Fitting a minibinder to an AraC/XylS-type protein

An arginine on one of the target's helices sits amid the starting binder's side chains, with aromatic rings against it and an aspartate pairing with its charge. The target is an HTH araC/xylS-type domain-containing protein from Actinomycetes, possibly just one domain of it, and the minibinder has 92 residues. Every structure here is predicted, and every verdict on binding is computed rather than measured.

Target sequence: MSGDEWVVAAPHPALRPIVVRYLGYARHEAAPALHRGLPSRHVTLAISLVDPMRVVGAPGSGRPPTRPQGVLGGMHTSPALIAQQGHLCGVHVELHPLGLRALFGCSSAELSEQVIDLADLGSRFAALPPRLAATPDWRGRFTVLDEVLLERFTGATDLAPELAFAWRRMLATGGTIRVAQLAGEIGWSRRHLGEVFRREVGLSPKQAARVLRFERAGNLLRRGTRMNLADLAAVCGYSDQSHLTNEWRALAGCSPGTWIAEELPFLQYDTGTPAAGS

Starting binder: SKENKEKFKFYVKIDKIFMNPKLTYKELEKLSKEALKEFDLDSKTVKKFEKALDKFLKEQKEAEEGKEKPEDGMEEKHEIVNDFDDLFEFLN

Predicted complex (target, then binder):
């Protein structure tokens, strides 16, 4: 037994609309040496409790933070690249993109395709890494996260209910609902839906649908589904295997076969590891 | 359609209930069950939501109880951990 740890916890009940879950991890030896933080439905707050992170590639064409102790990764359509070595210890906070306004006072569009240094999110987040590192167990660390996030969540969200419904509808269909149908269901033009959706989710409706289909395919592979790529494409709503393969290259930065060979072994065999997103 | 309009109205009510951080589990459950009776939802939708609500509240209760007990080792989970989005699976 390596002494590796992987802990999944729910947030305080009051945070449930904006925080998906907490993940705590400790690994004696980092693997893989280059980790791909994949596009997903979530915005992720990631904090190292040991050495600063090494972000060697960021979504989009932006310049990543040099050596951040923690980052907030906005909604994105290409991977974040994290170089890893030695002992790892950290937390992830998975956030609903529609919750960012309630937590940070900004829309998801303002963070889209960016990796933001935690130190730039205000003094309470800047102080979070040393506070968590000084806390001896996971229960205590998640309680600290609850306290910090609850203090911020007292702000109201002023989201159009039609948009929130549209987002939930897209999630429920795994990205397969057509944009025209979605617009019709809420009584908006496709143009208006596109504008508001991009502002509040951080991705266009088309981009979000691509991410959700991709996320579902990755989750099925992580769960050990024994399905060839053609069947995987059909189940997830791709037109064929070539479509899935091309989308995987765009969103993951590698072919499905490469990802299965290089990343999946460290995700499937890590007892207690949930489907790791971005 | 008229069915989709009722689902939309129900969604708006549920979302507003759960965005209120001052509500207890009992209040969330009570208000959610009252909302189920307020709108003309088909039985399939009602069953989907009731199942998701029960699972969500059970997992939140277990998380609170877990904070009062030591975390003993790692638990392997094969199911998606209950989250807020799962509450709205009835929209599929």
């Amino acid at each position: 037994m390596s002494g590796d740890e992987w802990v999944v916890a729910a947030p305080h009940p009051a945070l449930r609309p904006i925080v998906v879950r907490y993940l705590g991890y400790a690994r004696h030896e980092a693997a893989p040496a280059l980790h791909r933080g994949l596009p997903s439905r979530h915005v992720t707050l990631a904090i190292s409790l040991v050495d600063p992170m090494r972000v060697v590639g960021a979504p989009g064409s932006g310049r990543p933070p040099t050596r951040p102790q923690g980052v907030l990764g906005g909604m994105h359509t290409s991977p974040a690249l994290i170089a890893q070595q030695g002992h790892l210890c950290g937390v992830h906070v998975e956030l609903h993109p529609l919750g960012l306004r309630a937590l940070f006072g900004c829309s998801s569009a303002e963070l889209s395709e960016q990796v933001i240094d935690l130190a730039d999110l205000g003094s309470r987040f800047a102080a979070l890494p040393p506070r968590l590192a000084a806390t001896p167990d996971w229960r205590g660390r998640f309680t600290v996260l609850d306290e910090v996030l609850l203090e911020r969540f007292t702000g109201a969200t002023d989201l159009a209910p039609e948009l929130a419904f549209a987002w939930r509808r897209m999630l429920a269909t795994g990205g397969t609902i057509r944009v025209a149908q979605l617009a019709g269901e809420i009584g908006w033009s496709r143009r208006h839906l596109g504008e508001v959706f991009r502002r509040e989710v951080g991705l266009s409706p088309k981009q979000a649908a691509r991410v959700l289909r991709f996320e579902r395919a990755g989750n099925l592979l992580r769960r050990g589904t024994r399905m060839n790529l053609a069947d995987l494409a059909a189940v997830c709503g791709y037109s064929d295997q070539s479509h899935l393969t091309n989308e995987w290259r765009a969103l993951a930065g590698c072919s499905p076969g490469t990802w299965i060979a290089e990343e999946l072994p460290f995700l499937q065999y890590d007892t207690g590891t949930p489907a790791a997103g971005s | 359609s008229k069915e989709n309009k009722e689902k939309f109205k129900f969604y708006v009510k549920i979302d507003k209930i759960f965005m209120n951080p001052k509500l207890t589990y009992k209040e969330l459950e009570k208000l959610s069950k009252e909302a189920l009776k307020e709108f003309d939802l088909d039985s399939k939708t009602v069953k989907k939501f009731e199942k998701a609500l029960d699972k969500f509240l059970k997992e939140q209760k277990e998380a609170e109880e877990g904070k009062e007990k030591p975390e003993d080792g790692m638990e392997e989970k094969h199911e998606i951990v209950n989250d807020f989005d799962d509450l709205f699976e009835f929209l599929n």

That arginine is the target's R168. Each mutant carries substitutions in the binder and is compared with the parent, the best design up to that point.

We begin with F8V+P21M. The binder's F8, in helix 1, rests against the target's P161, E162 and F165, while its loop residue P21 touches target F153. The mutant ranks far lower and has no reliable docked structure. Valine may be too small to replace the ring, though losing the rigid proline could also matter.

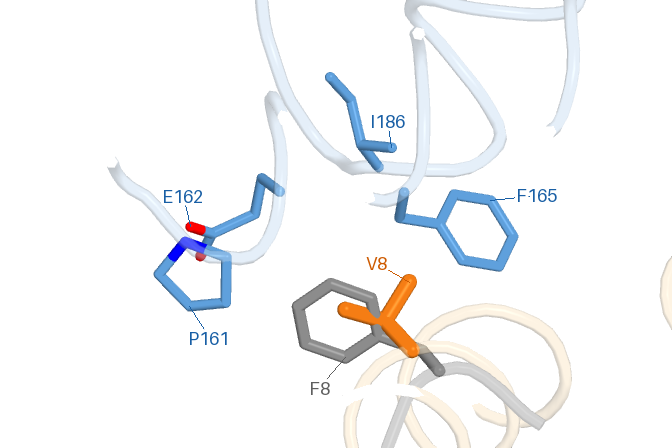
F8V near target P161, E162, F165 and I186, with the old side chain gray, the new one orange and target residues blue. Dashes in these pictures mark polar contacts in a single prediction; the text goes by what most predictions agree on, which may be fewer bonds.

F8N+M74L changes the same phenylalanine, along with a loop methionine that lies on target V7. The calculation strongly disfavors it, and again cannot place the binder with confidence. Both mutants remove the ring at position 8, which suggests the patch around target F165 needs it, although neither tests that alone.

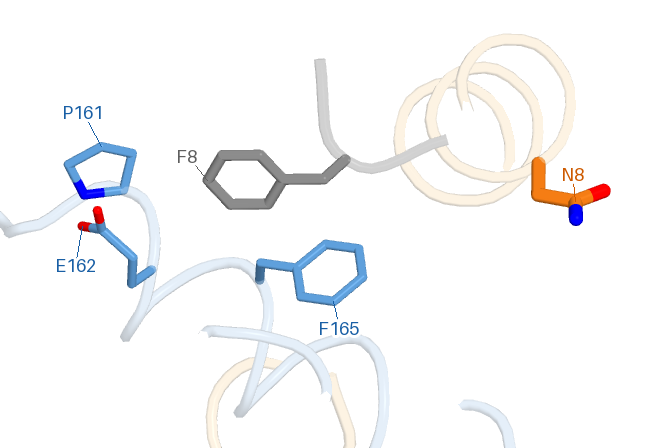
F8N laid onto the parent's pose, with target P161, E162 and F165.

E71I+D72K replaces acidic loop residues that have no consistent contact with the target. The modelled interaction gets much stronger, and this mutant becomes the parent. I71 lies against target W6 and forms a backbone-to-backbone hydrogen bond with it, while K72 only grazes W6. The binder shifts, its Y11 gaining a hydrogen bond and its D15 a salt bridge to target R168. Isoleucine plausibly helps by covering the tryptophan and favoring an extended backbone beside the target's strand, but the lysine may contribute too.

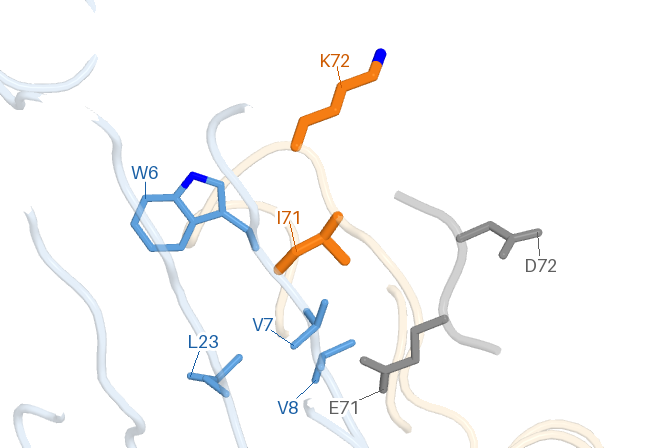
E71I+D72K by target W6, V7, V8 and L23, with the old binder laid onto the new pose.

In E79R+E89F, the binder's E79 starts in a salt bridge with target R223, and its E89 just brushes target A172. This pair is predicted to be deleterious. R79 finds no lasting partner, F89 makes no more contact than the glutamate did, and the new polar links to target R168 disappear. Giving up the charge pair with R223 is a likely cost.

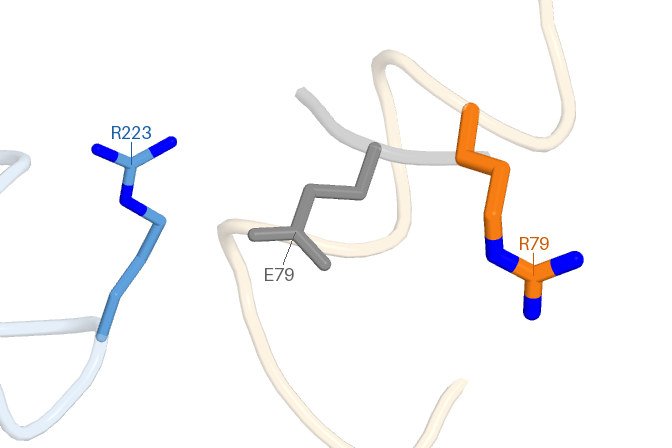
E79R with target R223.

Y11F+K69Y alters a tyrosine that sits against target A164, F165 and R168 and hydrogen-bonds to the arginine, plus a lysine whose backbone pairs with target V8. The change is predicted to be about neutral, so the parent stays. F11 keeps the packing without the hydrogen bond, and Y69 only skims target V8 and A9. The hydroxyl seems dispensable, unless new contacts with target R16 in the shifted pose compensate.

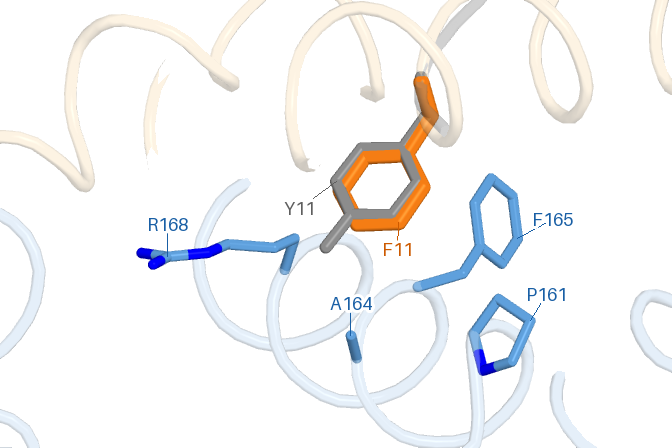
Y11F with target P161, A164, F165 and R168.

F18L+E79V takes on the binder's F18, which has a backbone hydrogen bond with target R16, and revisits E79, the partner of target R223. It ranks far below the parent. L18 makes only glancing contact with target P17, V79 settles on target V8, and the binder moves, losing its K69 backbone pairing. Both substitutions at 79 forfeit the salt bridge, so the acid probably helps, though F18L may add to this drop.

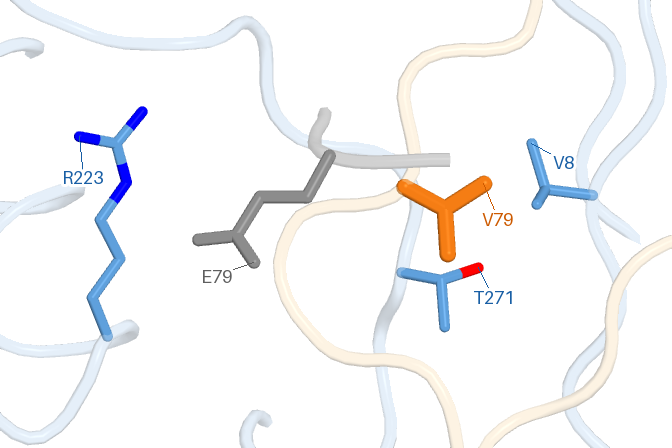
E79V with target V8, R223 and T271.

N4D+I71E changes an asparagine with no regular target contact and returns the isoleucine on target W6 to glutamate. The calculation disfavors it heavily. Binder D4 also lacks a partner. E71 keeps the backbone hydrogen bond but no longer packs against W6, suggesting that backbone pairing alone is not enough here.

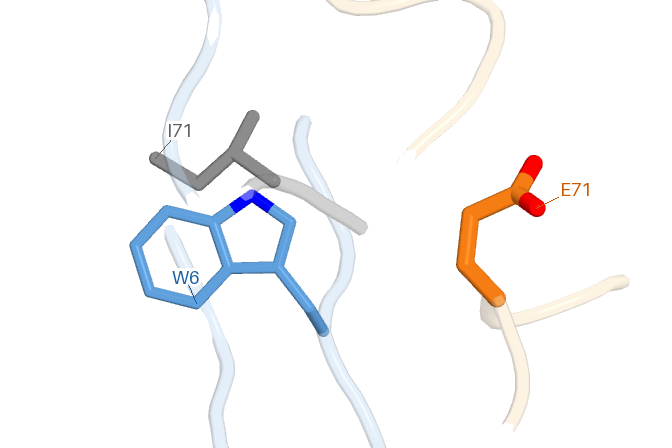
I71E beside target W6, with the old binder laid onto the new pose.

F8W+I71W enlarges the binder side chains resting on the target's F165 patch and on its W6. This is predicted to destabilize the complex greatly. At position 8, tryptophan keeps phenylalanine's partners; at 71, it holds W6 and also reaches target V8, L23 and R222. But the binder shifts, and its Y11 stops packing against target A164 and R168. The extra bulk may push helix 1 out of place.

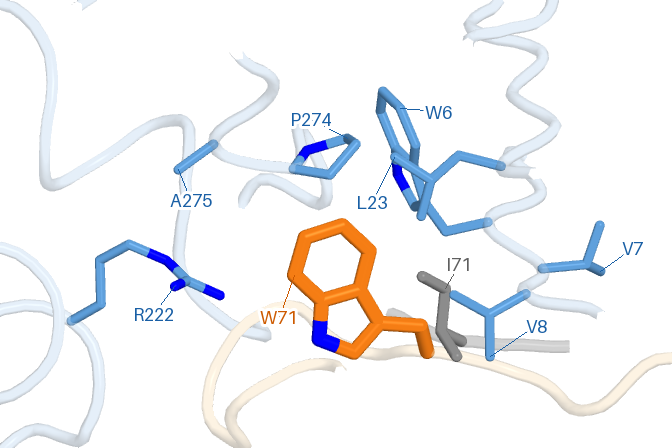
I71W with target W6, V7, V8, L23, R222, P274 and A275.

L28I+I71V modifies a helix 2 leucine at the fringe of target R16 and shortens the isoleucine on target W6. The modelled interaction gets much weaker. I28 remains marginal, and V71 keeps the backbone bond while touching target W6 and V8. Elsewhere, binder Y11 loses its hydrogen bond to target R168 and binder D83 its bond to target H42. The contacts do not readily explain so large a drop; valine may fit less snugly, or a β-branched residue may unsettle helix 2.

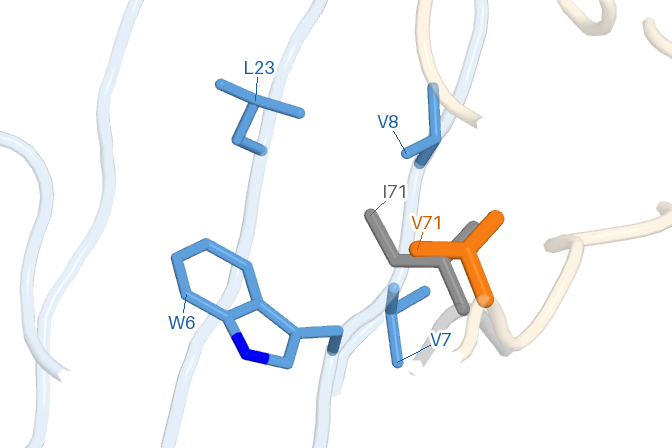
I71V with target W6, V7, V8 and L23.

In I80M+D83L, the binder's I80 starts on target V8, while its D83 touches target V20 and hydrogen-bonds to target H42. The mutant ranks far lower. M80 keeps V8 and adds packing and a backbone bond with target R21, but L83 has no settled contact and the pose changes. Leucine cannot replace the aspartate's hydrogen bond, which may leave the loop less well anchored.

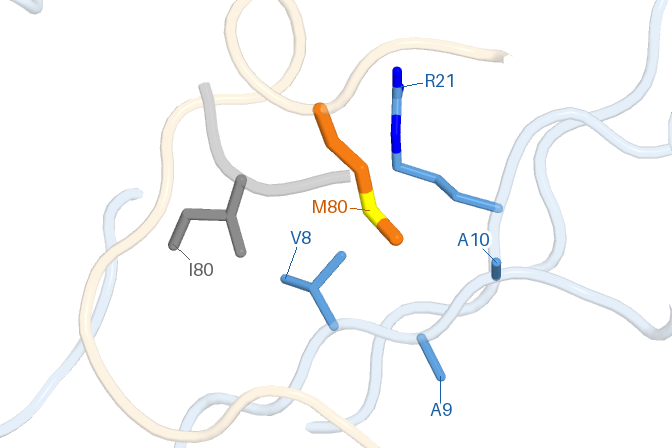
I80M with target V8, A9, A10 and R21.

K69S+L91P changes the lysine paired with target V8 and a helix 4 leucine that nestles against target F165, R168 and R169, with a backbone bond to R169. It is predicted to be highly deleterious, and no dependable complex emerges. Proline is the likelier cause, since it disrupts helices and cannot fill the leucine's space, whereas position 69 accepted tyrosine earlier.

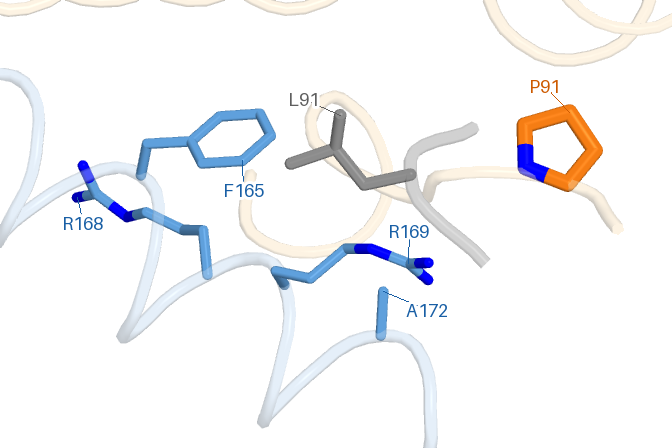
L91P laid onto the parent's pose, with target F165, R168, R169 and A172.

Y11H+H78K returns to the tyrosine on target A164, F165 and R168, and replaces a histidine in faint contact with target R21 and N219. The calculation favors this mutant, which becomes the parent. H11 retains the tyrosine's packing and hydrogen bond, while K78 has no persistent contact. The binder repositions, bringing its A63 and K67 against target A9 and releasing its K69 backbone pairing. A smaller ring may allow that fit, but the credit cannot be split between the substitutions.

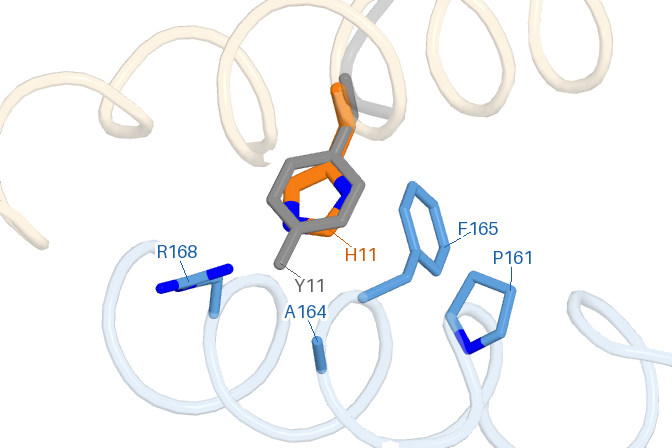
Y11H with target P161, A164, F165 and R168.

P70K+N92A replaces a proline lying on target E5 and W138, and the terminal asparagine, which touches target A172 and T173 and hydrogen-bonds to the A172 backbone. The ranking is essentially unchanged, and the parent is kept. K70 lightly contacts target E5, W6 and V7, and A92 keeps only the packing on A172. New contacts in the shifted pose, such as binder F56 on target R16, may offset the losses.

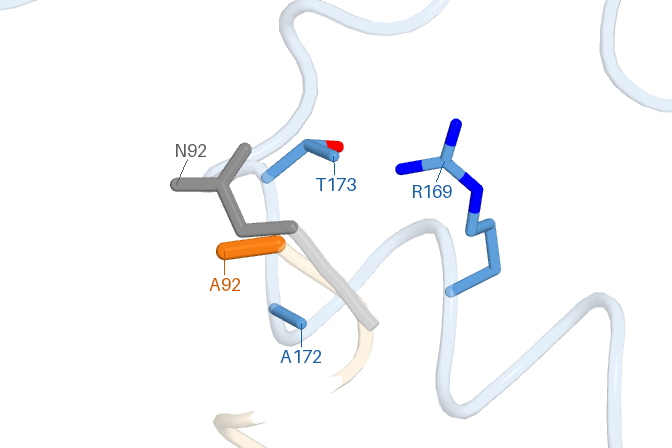
N92A with target R169, A172 and T173.

E68Q+F88L changes a glutamate salt-bridged to target R139 and a phenylalanine lying against target R168. It ranks far lower, with no trustworthy pose. Glutamine lacks the charge, and leucine lacks the flat aromatic face that suits an arginine, so either loss could be responsible.

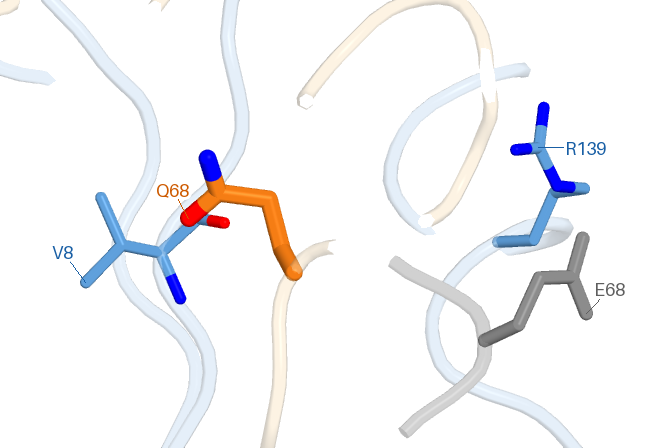
E68Q laid onto the parent's pose, with target V8 and R139.

The best design overall carries Y11H+E71I+D72K+H78K. It ranks far above the start, with a confidently predicted interface.

Final binder: SKENKEKFKFHVKIDKIFMNPKLTYKELEKLSKEALKEFDLDSKTVKKFEKALDKFLKEQKEAEEGKEKPIKGMEEKKEIVNDFDDLFEFLN

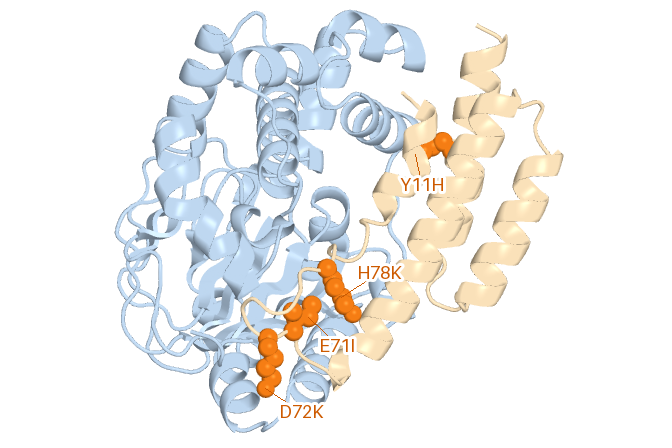
The final complex, with the target pale blue, the binder pale orange and side chains that differ from the start as orange spheres.

The predictions favor a binder that covers the target's F165 and R168 with phenylalanine at 8, a ring such as histidine at 11, phenylalanine at 88 and leucine at 91, while D15 and D85 pair with the arginine's charge. Along the target's N-terminal strand, they favor backbone pairing with isoleucine at 71 against W6. They also favor keeping acids at binder positions 68, 79 and 83, which in at least one parent engage target R139, R223 and H42, respectively. Binder positions 70 and 92 appear more forgiving.

Since substitutions came in pairs, the cautions are provisional: avoid small residues or tryptophan at 8, glutamate, valine or tryptophan at 71, and proline in helix 4. Extra contacts from a larger side chain do not by themselves mean stronger predicted binding.